# Side-chain substitutions in a minibinder against a deazaflavin-dependent oxidoreductase

The target is a nitroreductase family deazaflavin-dependent oxidoreductase from Chloroflexota.

Target sequence: MLTRILLSRPIIRILMRIHIFVYRYSKGRLLGSVQGRPVVLLTTTGRKTGRLHTVPLGAVEDGDNYAVVASNGGRDRHPAWFLNIVSDPGARIEVGDRTIDVSAILTQGSESNRLGLQFPWLKRYKERTERQIPVILLKSVT

Starting binder sequence: DDIEEEIEKAAEILIRLIILLALIEEFKDNEEERERLRKELREEFEKHEEKLEKLFVFLIELAKNADGDDSMYVIMSLQLVIKLFEFMKKEEKK

Computed backbone of the complex, before any changes:
């Protein structure tokens, strides 16, 4: 009972704001990685509002690019940022003190499988939801 | 609603104190500025200690039940609170 109230979307948004502010202020020196993996701040354009939407995401490196997964905590709904990039694949990531303009690519087939294997937690989430969890390549446009 | 407001206020305080802590590390070769920042951190921490303790307990409870991506946000917020408390505990021994 208390768990549902405590894990509400407003509470999670507050925690995200802590993460984003501290990440940006410290230029990624604080909260810039989790378990040895980089954390990126992904900024997308809201498809209905045109407003910028920023979320911290654990990422994996793929050459000069980054990959992320739209796991949304294993929930049955896609995260808002995924819907935004479907509408407008132009996005921006912050990686440490760097800001990189990217084009978001929804991967398919063997590329999706290859990149997905680099997210150890993804197997657990696929067992918990019927939703296919998108694997997104964030390809630098510069 | 009341809990959301309390958490938001505590979050603003935490952010401010973590920034002070980061600044203290940046000025490690300037003892006068470090001491000024340590004094400011101490005063703000003591002023808001109860709110920060409530946030700590709240984050512990979230961590027991958080799953997926939410777990990352909860754990990383908790790490910041722990970092602050450990720093202040060392300051009390000096």
């Amino acid at each position: 009972m208390l768990t549902r109230i405590l894990l509400s979307r407003p509470i999670i948004r507050i925690l995200m704001r802590i993460h984003i502010f501290v990440y940006r202020y410290s230029k990624g020196r604080l909260l810039g990685s989790v378990q040895g993996r980089p954390v990126v701040l992904l900024t997308t354009t809201g498809r209905k509002t045109g407003r910028l939407h920023t979320v911290p995401l654990g990422a994996v490196e793929d050459g000069d690019n980054y990959a992320v997964v739209a796991s949304n905590g294993g929930r049955d709904r896609h995260p808002a940022w995924f819907l935004n990039i479907v509408s407008d694949p132009g996005a921006r990531i912050e990686v440490g003190d760097r800001t990189i303009d990217v084009s978001a690519i929804l991967t398919q087939g063997s590329e999706s499988n290859r990149l997905g294997l680099q997210f150890p937690w993804l197997k657990r989430y696929k067992e918990r939801t019927e939703r296919q969890i998108p694997v997104i390549l964030l390809k630098s446009v510069t | 609603d009341d809990i959301e407001e309390e958490i938001e206020k505590a979050a603003e305080i935490l952010i401010r104190l973590i920034i002070l802590l980061a600044l203290i590390e940046e000025f490690k070769d300037n003892e006068e500025e470090r001491e000024r920042l340590r004094k400011e951190l101490r005063e703000e921490f003591e002023k808001h200690e109860e709110k920060l303790e409530k946030l700590f307990v709240f984050l512990i409870e979230l961590a027991k039940n958080a799953d997926g991506d939410d777990s990352m946000y909860v754990i990383m917020s908790l790490q910041l609170v722990i970092k602050l408390f450990e720093f202040m505990k060392k300051e009390e021994k000096k």

All structures and the effects of all sequence changes are computed predictions, not measurements.

## 1. Mutant G68Q

With G68Q, the binder is predicted to bind more weakly than the starting design. The backbone of this loop glycine hydrogen-bonds to target Y125, whereas the glutamine only grazes target R128. Binder N65 also loses its hydrogen bond to target T3. The loop may depend on a backbone conformation that glycine adopts more easily.

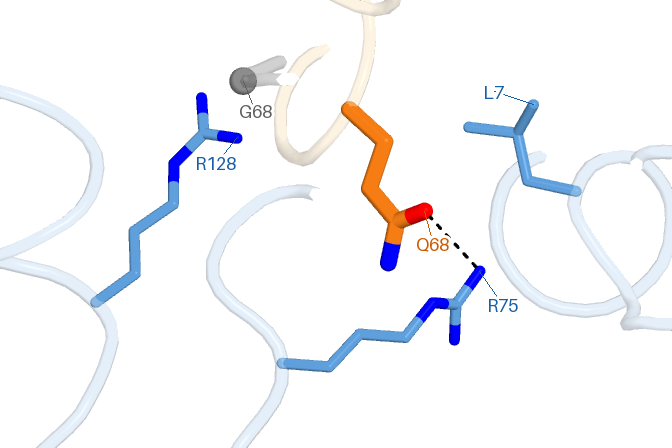
G68Q near target L7, R75 and R128, with the old binder overlaid on the new pose, the old side chain gray, the new one orange and target residues blue. Each close-up shows one of several predicted models, with close polar atoms joined by dashes; a bond that most other predictions lack is treated as absent in the text.

## 2. Mutant E4Y+E61F+L62F+V74R

This mutant ranks far lower than the incumbent, which is still the starting design. It cannot be placed reliably, so only the old contacts are informative. Binder L62 lies against target L6 and L7, and binder V74 against target L15. An arginine facing that leucine is a plausible liability, though the three new aromatic rings could also contribute.

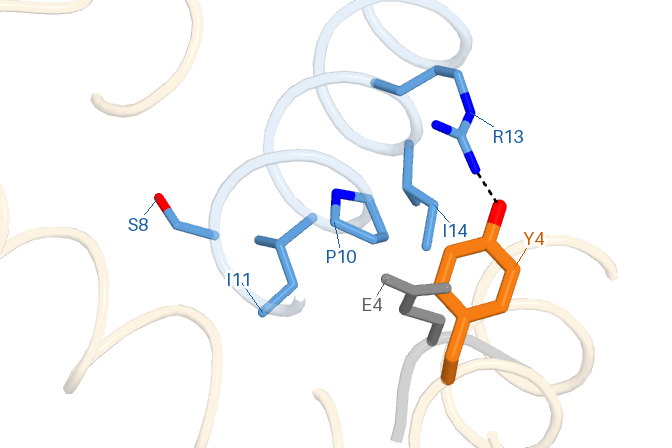
E4Y with target S8, P10, I11, R13 and I14.

## 3. Mutant E8D

E8D is predicted to bind more tightly and becomes the incumbent. The shorter acid in helix 1 keeps both the salt bridge to target R17 and the contact with target I14. Binder E12 now also pairs with R17, and binder L14 reaches target I18, although some contacts lapse elsewhere. The gain may come from this small rearrangement, since position 8 keeps the same partners.

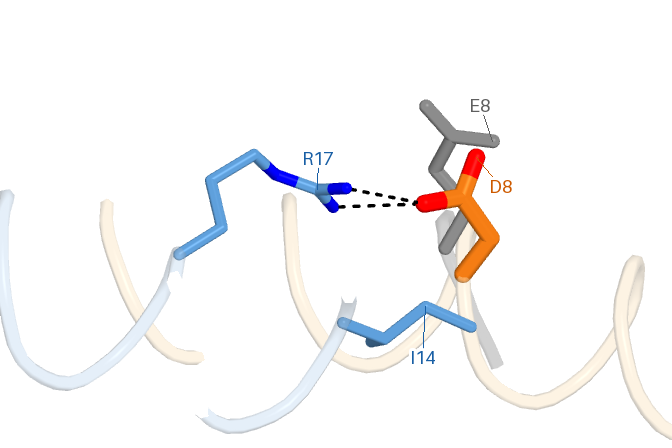
E8D with target I14 and R17.

## 4. Mutant E4D+E12V+D67P+Y73A

These substitutions rank far worse than the incumbent, and the binder's position becomes uncertain. E12V removes an acid paired with target R17, and D67P removes one paired with target R124 and R128. Y73A deletes a ring that sits among target I12, L15, M16 and P56. Any of these losses could matter, and they cannot be separated.

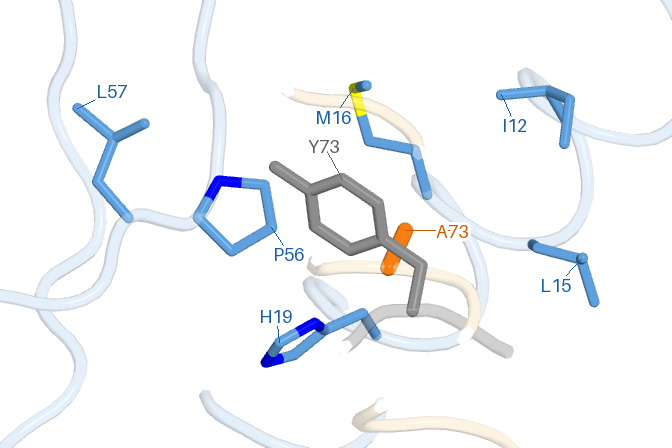
Y73A with target I12, L15, M16, H19, P56 and L57.

## 5. Mutant A22V+E26D+S71M+M76A

The mutant is predicted to bind far better, and all four substitutions are carried forward in a new incumbent. In helix 1, binder V22 keeps the contact with target Y25, and binder D26 keeps the salt bridge to target R29.

In helix 3, the smaller A76 still meets target H19 and L31 but gives up target V34. Binder I75 now rests against target V34 and Q35, while the new M71 only brushes Q35. Less bulk at position 76 may let the helix settle more snugly, but no substitution is tested alone.

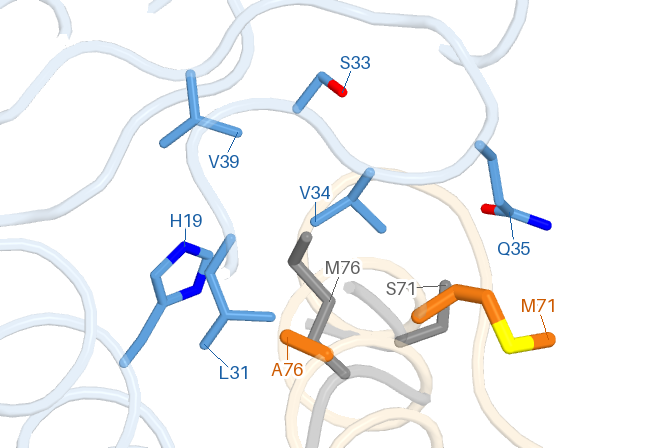
M76A and S71M with target H19, L31, S33, V34, Q35 and V39.

## 6. Mutant E4D+D26G+D69Q+Y73A

Predicted binding is far weaker with this combination. Binder D69 hydrogen-bonds to target S71 and Y125 and to the backbone of target N72 and G73; glutamine trades this network for a bond to the backbone of target P56. Of the tyrosine's partners, binder A73 retains only target L15. D26G abolishes the salt bridge to target R29, and E4D loosens the contact with target P10 and I11. The damage is probably spread over several sites.

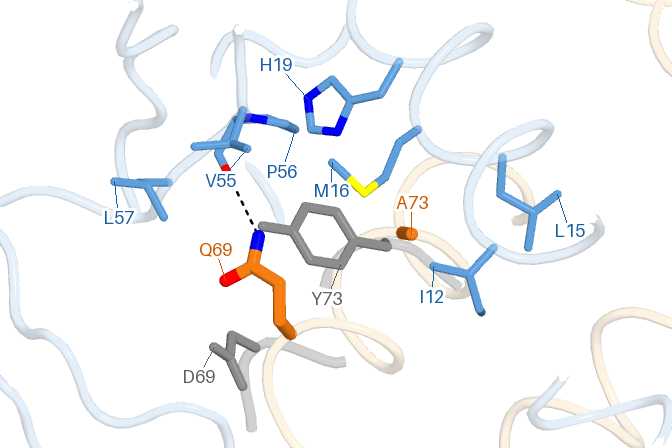
Y73A and D69Q with target I12, L15, M16, H19, V55, P56 and L57.

## 7. Mutant D8E+I19T+D69S+A76P

This set ranks lower than the incumbent. Binder S69 bonds to target R128 and the backbone of target G73, but loses the aspartate's other partners. Binder T19 keeps target Y25 and loses F21, while D8E reverses an earlier gain. Binder P76 adds contact with target V34, yet proline lacks the amide hydrogen that a helix needs. Both a thinner polar network and helix strain could contribute.

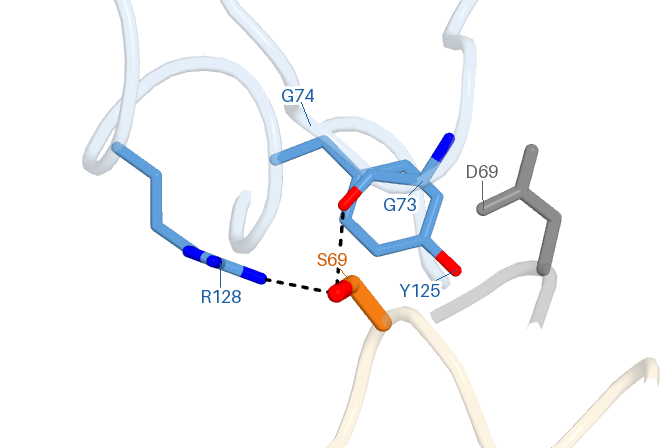
D69S with target G73, G74, Y125 and R128, the old binder overlaid on the new pose.

## 8. Mutant A11M+I15F+D26L+S77I

The binder is predicted to bind far worse with these substitutions. Binder M11 contacts target I14 and L15, whereas the alanine met target I18, which binder F15 and I77 both touch. Meanwhile binder I7 loses target I11 and I14, suggesting that the added bulk displaces the start of helix 1. D26L also forfeits the salt bridge to target R29.

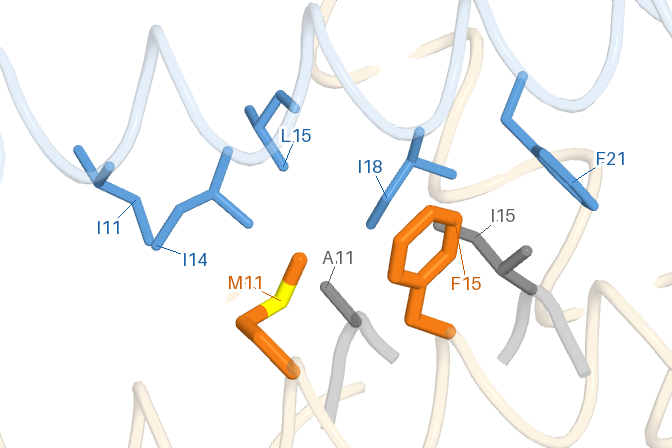
I15F and A11M with target I11, I14, L15, I18 and F21.

## 9. Mutant M72I

M72I ranks about level with the incumbent and is not kept. The methionine in helix 3 lies against target V34, P56 and L57. Isoleucine keeps V34 and exchanges the others for target W121, apparently an even trade between hydrophobic partners.

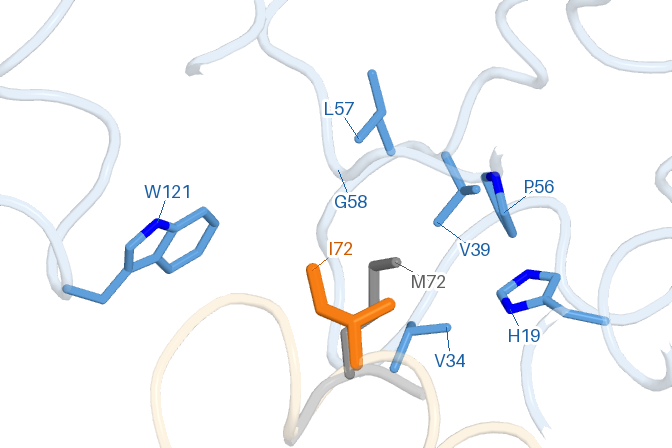
M72I with target H19, V34, V39, P56, L57, G58 and W121.

## 10. Mutant E12D

Predicted binding is essentially unchanged by E12D, so the incumbent stays. Binder E12 no longer has a persistent target contact at this stage, and aspartate restores the salt bridge to target R17. Because binder D8 already pairs with that arginine, another acid may add little.

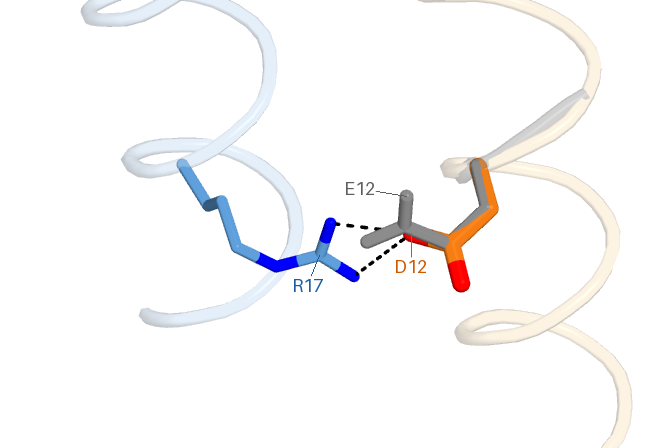
E12D with target R17.

## 11. Mutant S77A

S77A ranks neither better nor worse and is set aside. The serine in helix 3 only skims target L15 and I18, and alanine skims L15 alone. The hydroxyl therefore seems dispensable.

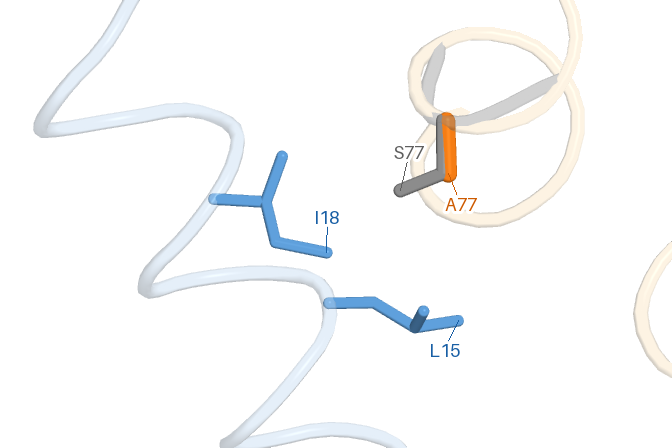
S77A with target L15 and I18.

## 12. Mutant M72P

With M72P, the design is predicted to bind more weakly. Proline keeps the methionine's partners and adds target H19 and V39, so its own contacts do not explain the result. Elsewhere, binder L14 loses target I18, and binder D67 loses its backbone hydrogen bond to target Y125. The rigid ring may distort the beginning of helix 3 and the preceding loop.

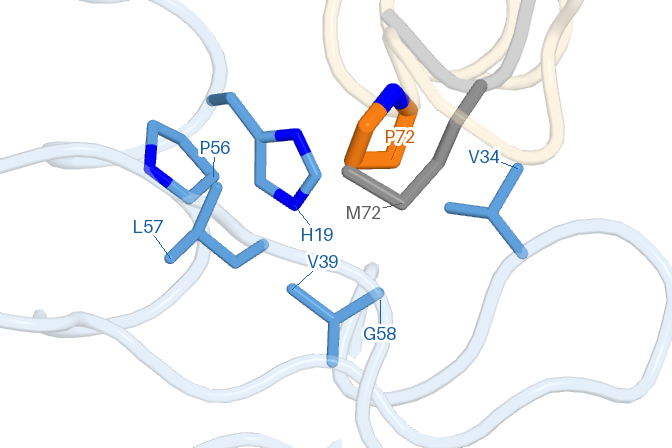
M72P with target H19, V34, V39, P56, L57 and G58.

## 13. Mutant A11G+I19R+L62R+L80E

This mutant ranks far below the incumbent. Three hydrophobic binder residues become charged while still facing largely nonpolar surfaces: R19 meets target F21 and Y25, R62 meets target L7, and E80 meets target V22 and L31. Shielding these charges from water is likely to be costly. A11G also weakens the contact with target I18 and may destabilize helix 1.

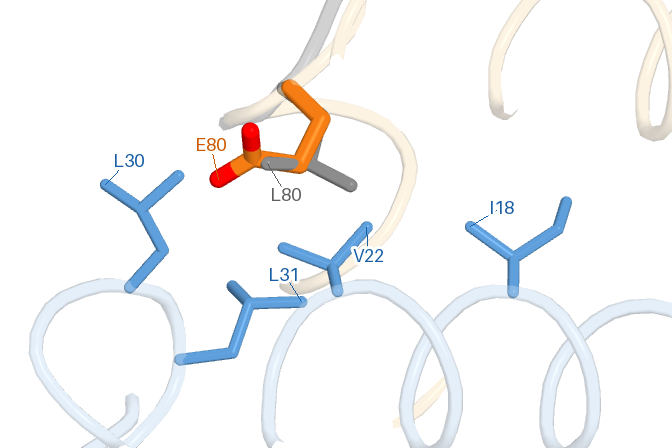
L80E with target I18, V22, L30 and L31.

## 14. Mutant Y73L

Y73L is predicted to bind about as well as the incumbent, which it does not replace. Leucine keeps the contacts with target I12, L15 and M16, but loses target P56, including the hydrogen bond to its backbone. Covering the hydrophobic patch appears to matter more than the tyrosine hydroxyl.

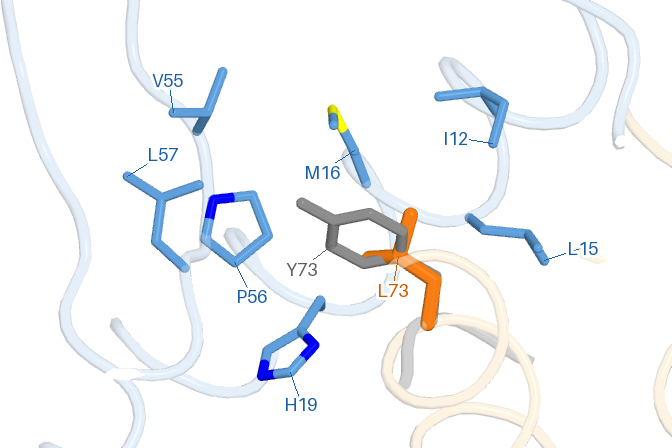
Y73L with target I12, L15, M16, H19, V55, P56 and L57.

## 15. Mutant I15G+I19V+G68E+Y73V

Together these substitutions rank worse. Binder G15 gives up target I18 and scarcely reaches F21, and binder V73 loses target I12 and P56. Binder V19 keeps the isoleucine's partners. Binder E68 gains a salt bridge to target R124, but binder D67 loses its own and pairs with target R75. The loop's rearranged contacts seem not to compensate for the reduced hydrophobic cover.

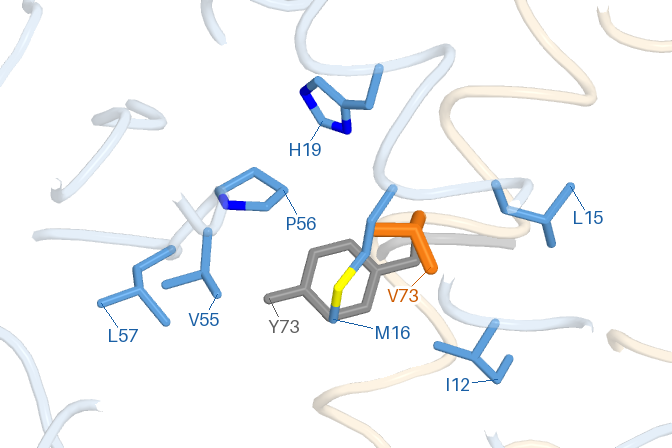
Y73V with target I12, L15, M16, H19, V55, P56 and L57.

## 16. Mutant F58L+L59M+M72F+L80I

The prediction for this mutant is far weaker binding. In helix 2, binder L58 loses target I11 and only grazes L6, while binder M59 keeps target L15. Binder F72 leaves target P56 and L57 for H19, V39 and G58, and binder I80 adds target L30. Binder D67 also loses its salt bridge to target R124. The lost ring at position 58 and the added ring at 72 are both plausible causes.

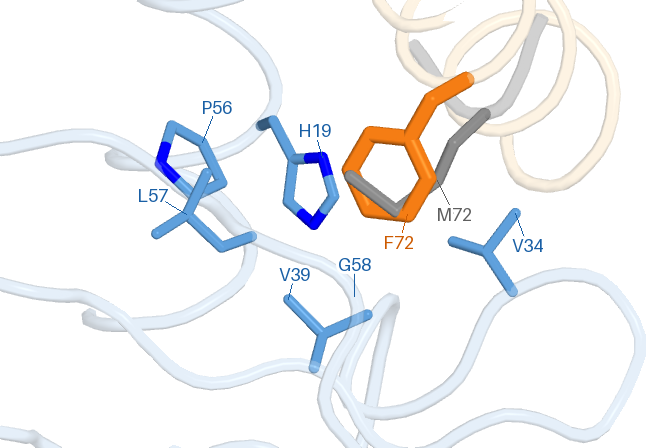
M72F with target H19, V34, V39, P56, L57 and G58.

## The final design and what the predictions favor

The best design is mutant 5, which carries E8D+A22V+E26D+S71M+M76A. It ranks far higher than the start, and its interface is modelled with confidence.

Final binder sequence: DDIEEEIDKAAEILIRLIILLVLIEDFKDNEEERERLRKELREEFEKHEEKLEKLFVFLIELAKNADGDDMMYVIASLQLVIKLFEFMKKEEKK

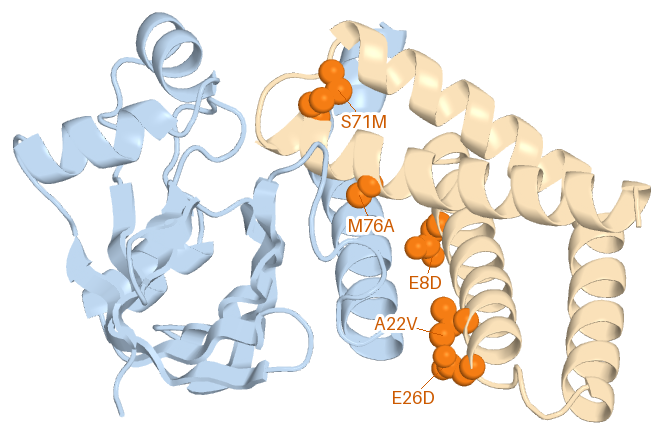
The final complex, with the target pale blue, the binder pale orange and the side chains that differ from the start as orange spheres.

The predictions favor close hydrophobic cover of the target's N-terminal helices, from L6 to Y25. Binder I7, I15, I19, F58, L62, Y73 and L80 supply much of it, with small residues at binder positions 11, 76 and 77. Position 73 appears to need a sizeable hydrophobic side chain, with tyrosine and leucine serving equally. Position 72, facing target V34, accepts methionine or isoleucine.

Around this surface, the favored design places acids opposite the target's arginines: binder D8 with R17, D26 with R29, D67 with R124 and R128, and D70 with R75. Binder D69 hydrogen-bonds to the target loop from S71 to G73, and glycine is preferred to glutamine at binder position 68.

The clearest changes to avoid are G68Q and M72P, each unfavorable on its own. The combined mutants argue less directly against charges on the hydrophobic face, added bulk near target I18, shrinking binder positions 15, 58 or 73, and removing the acids at 26, 67 or 69. Extra contacts alone do not ensure better predicted binding.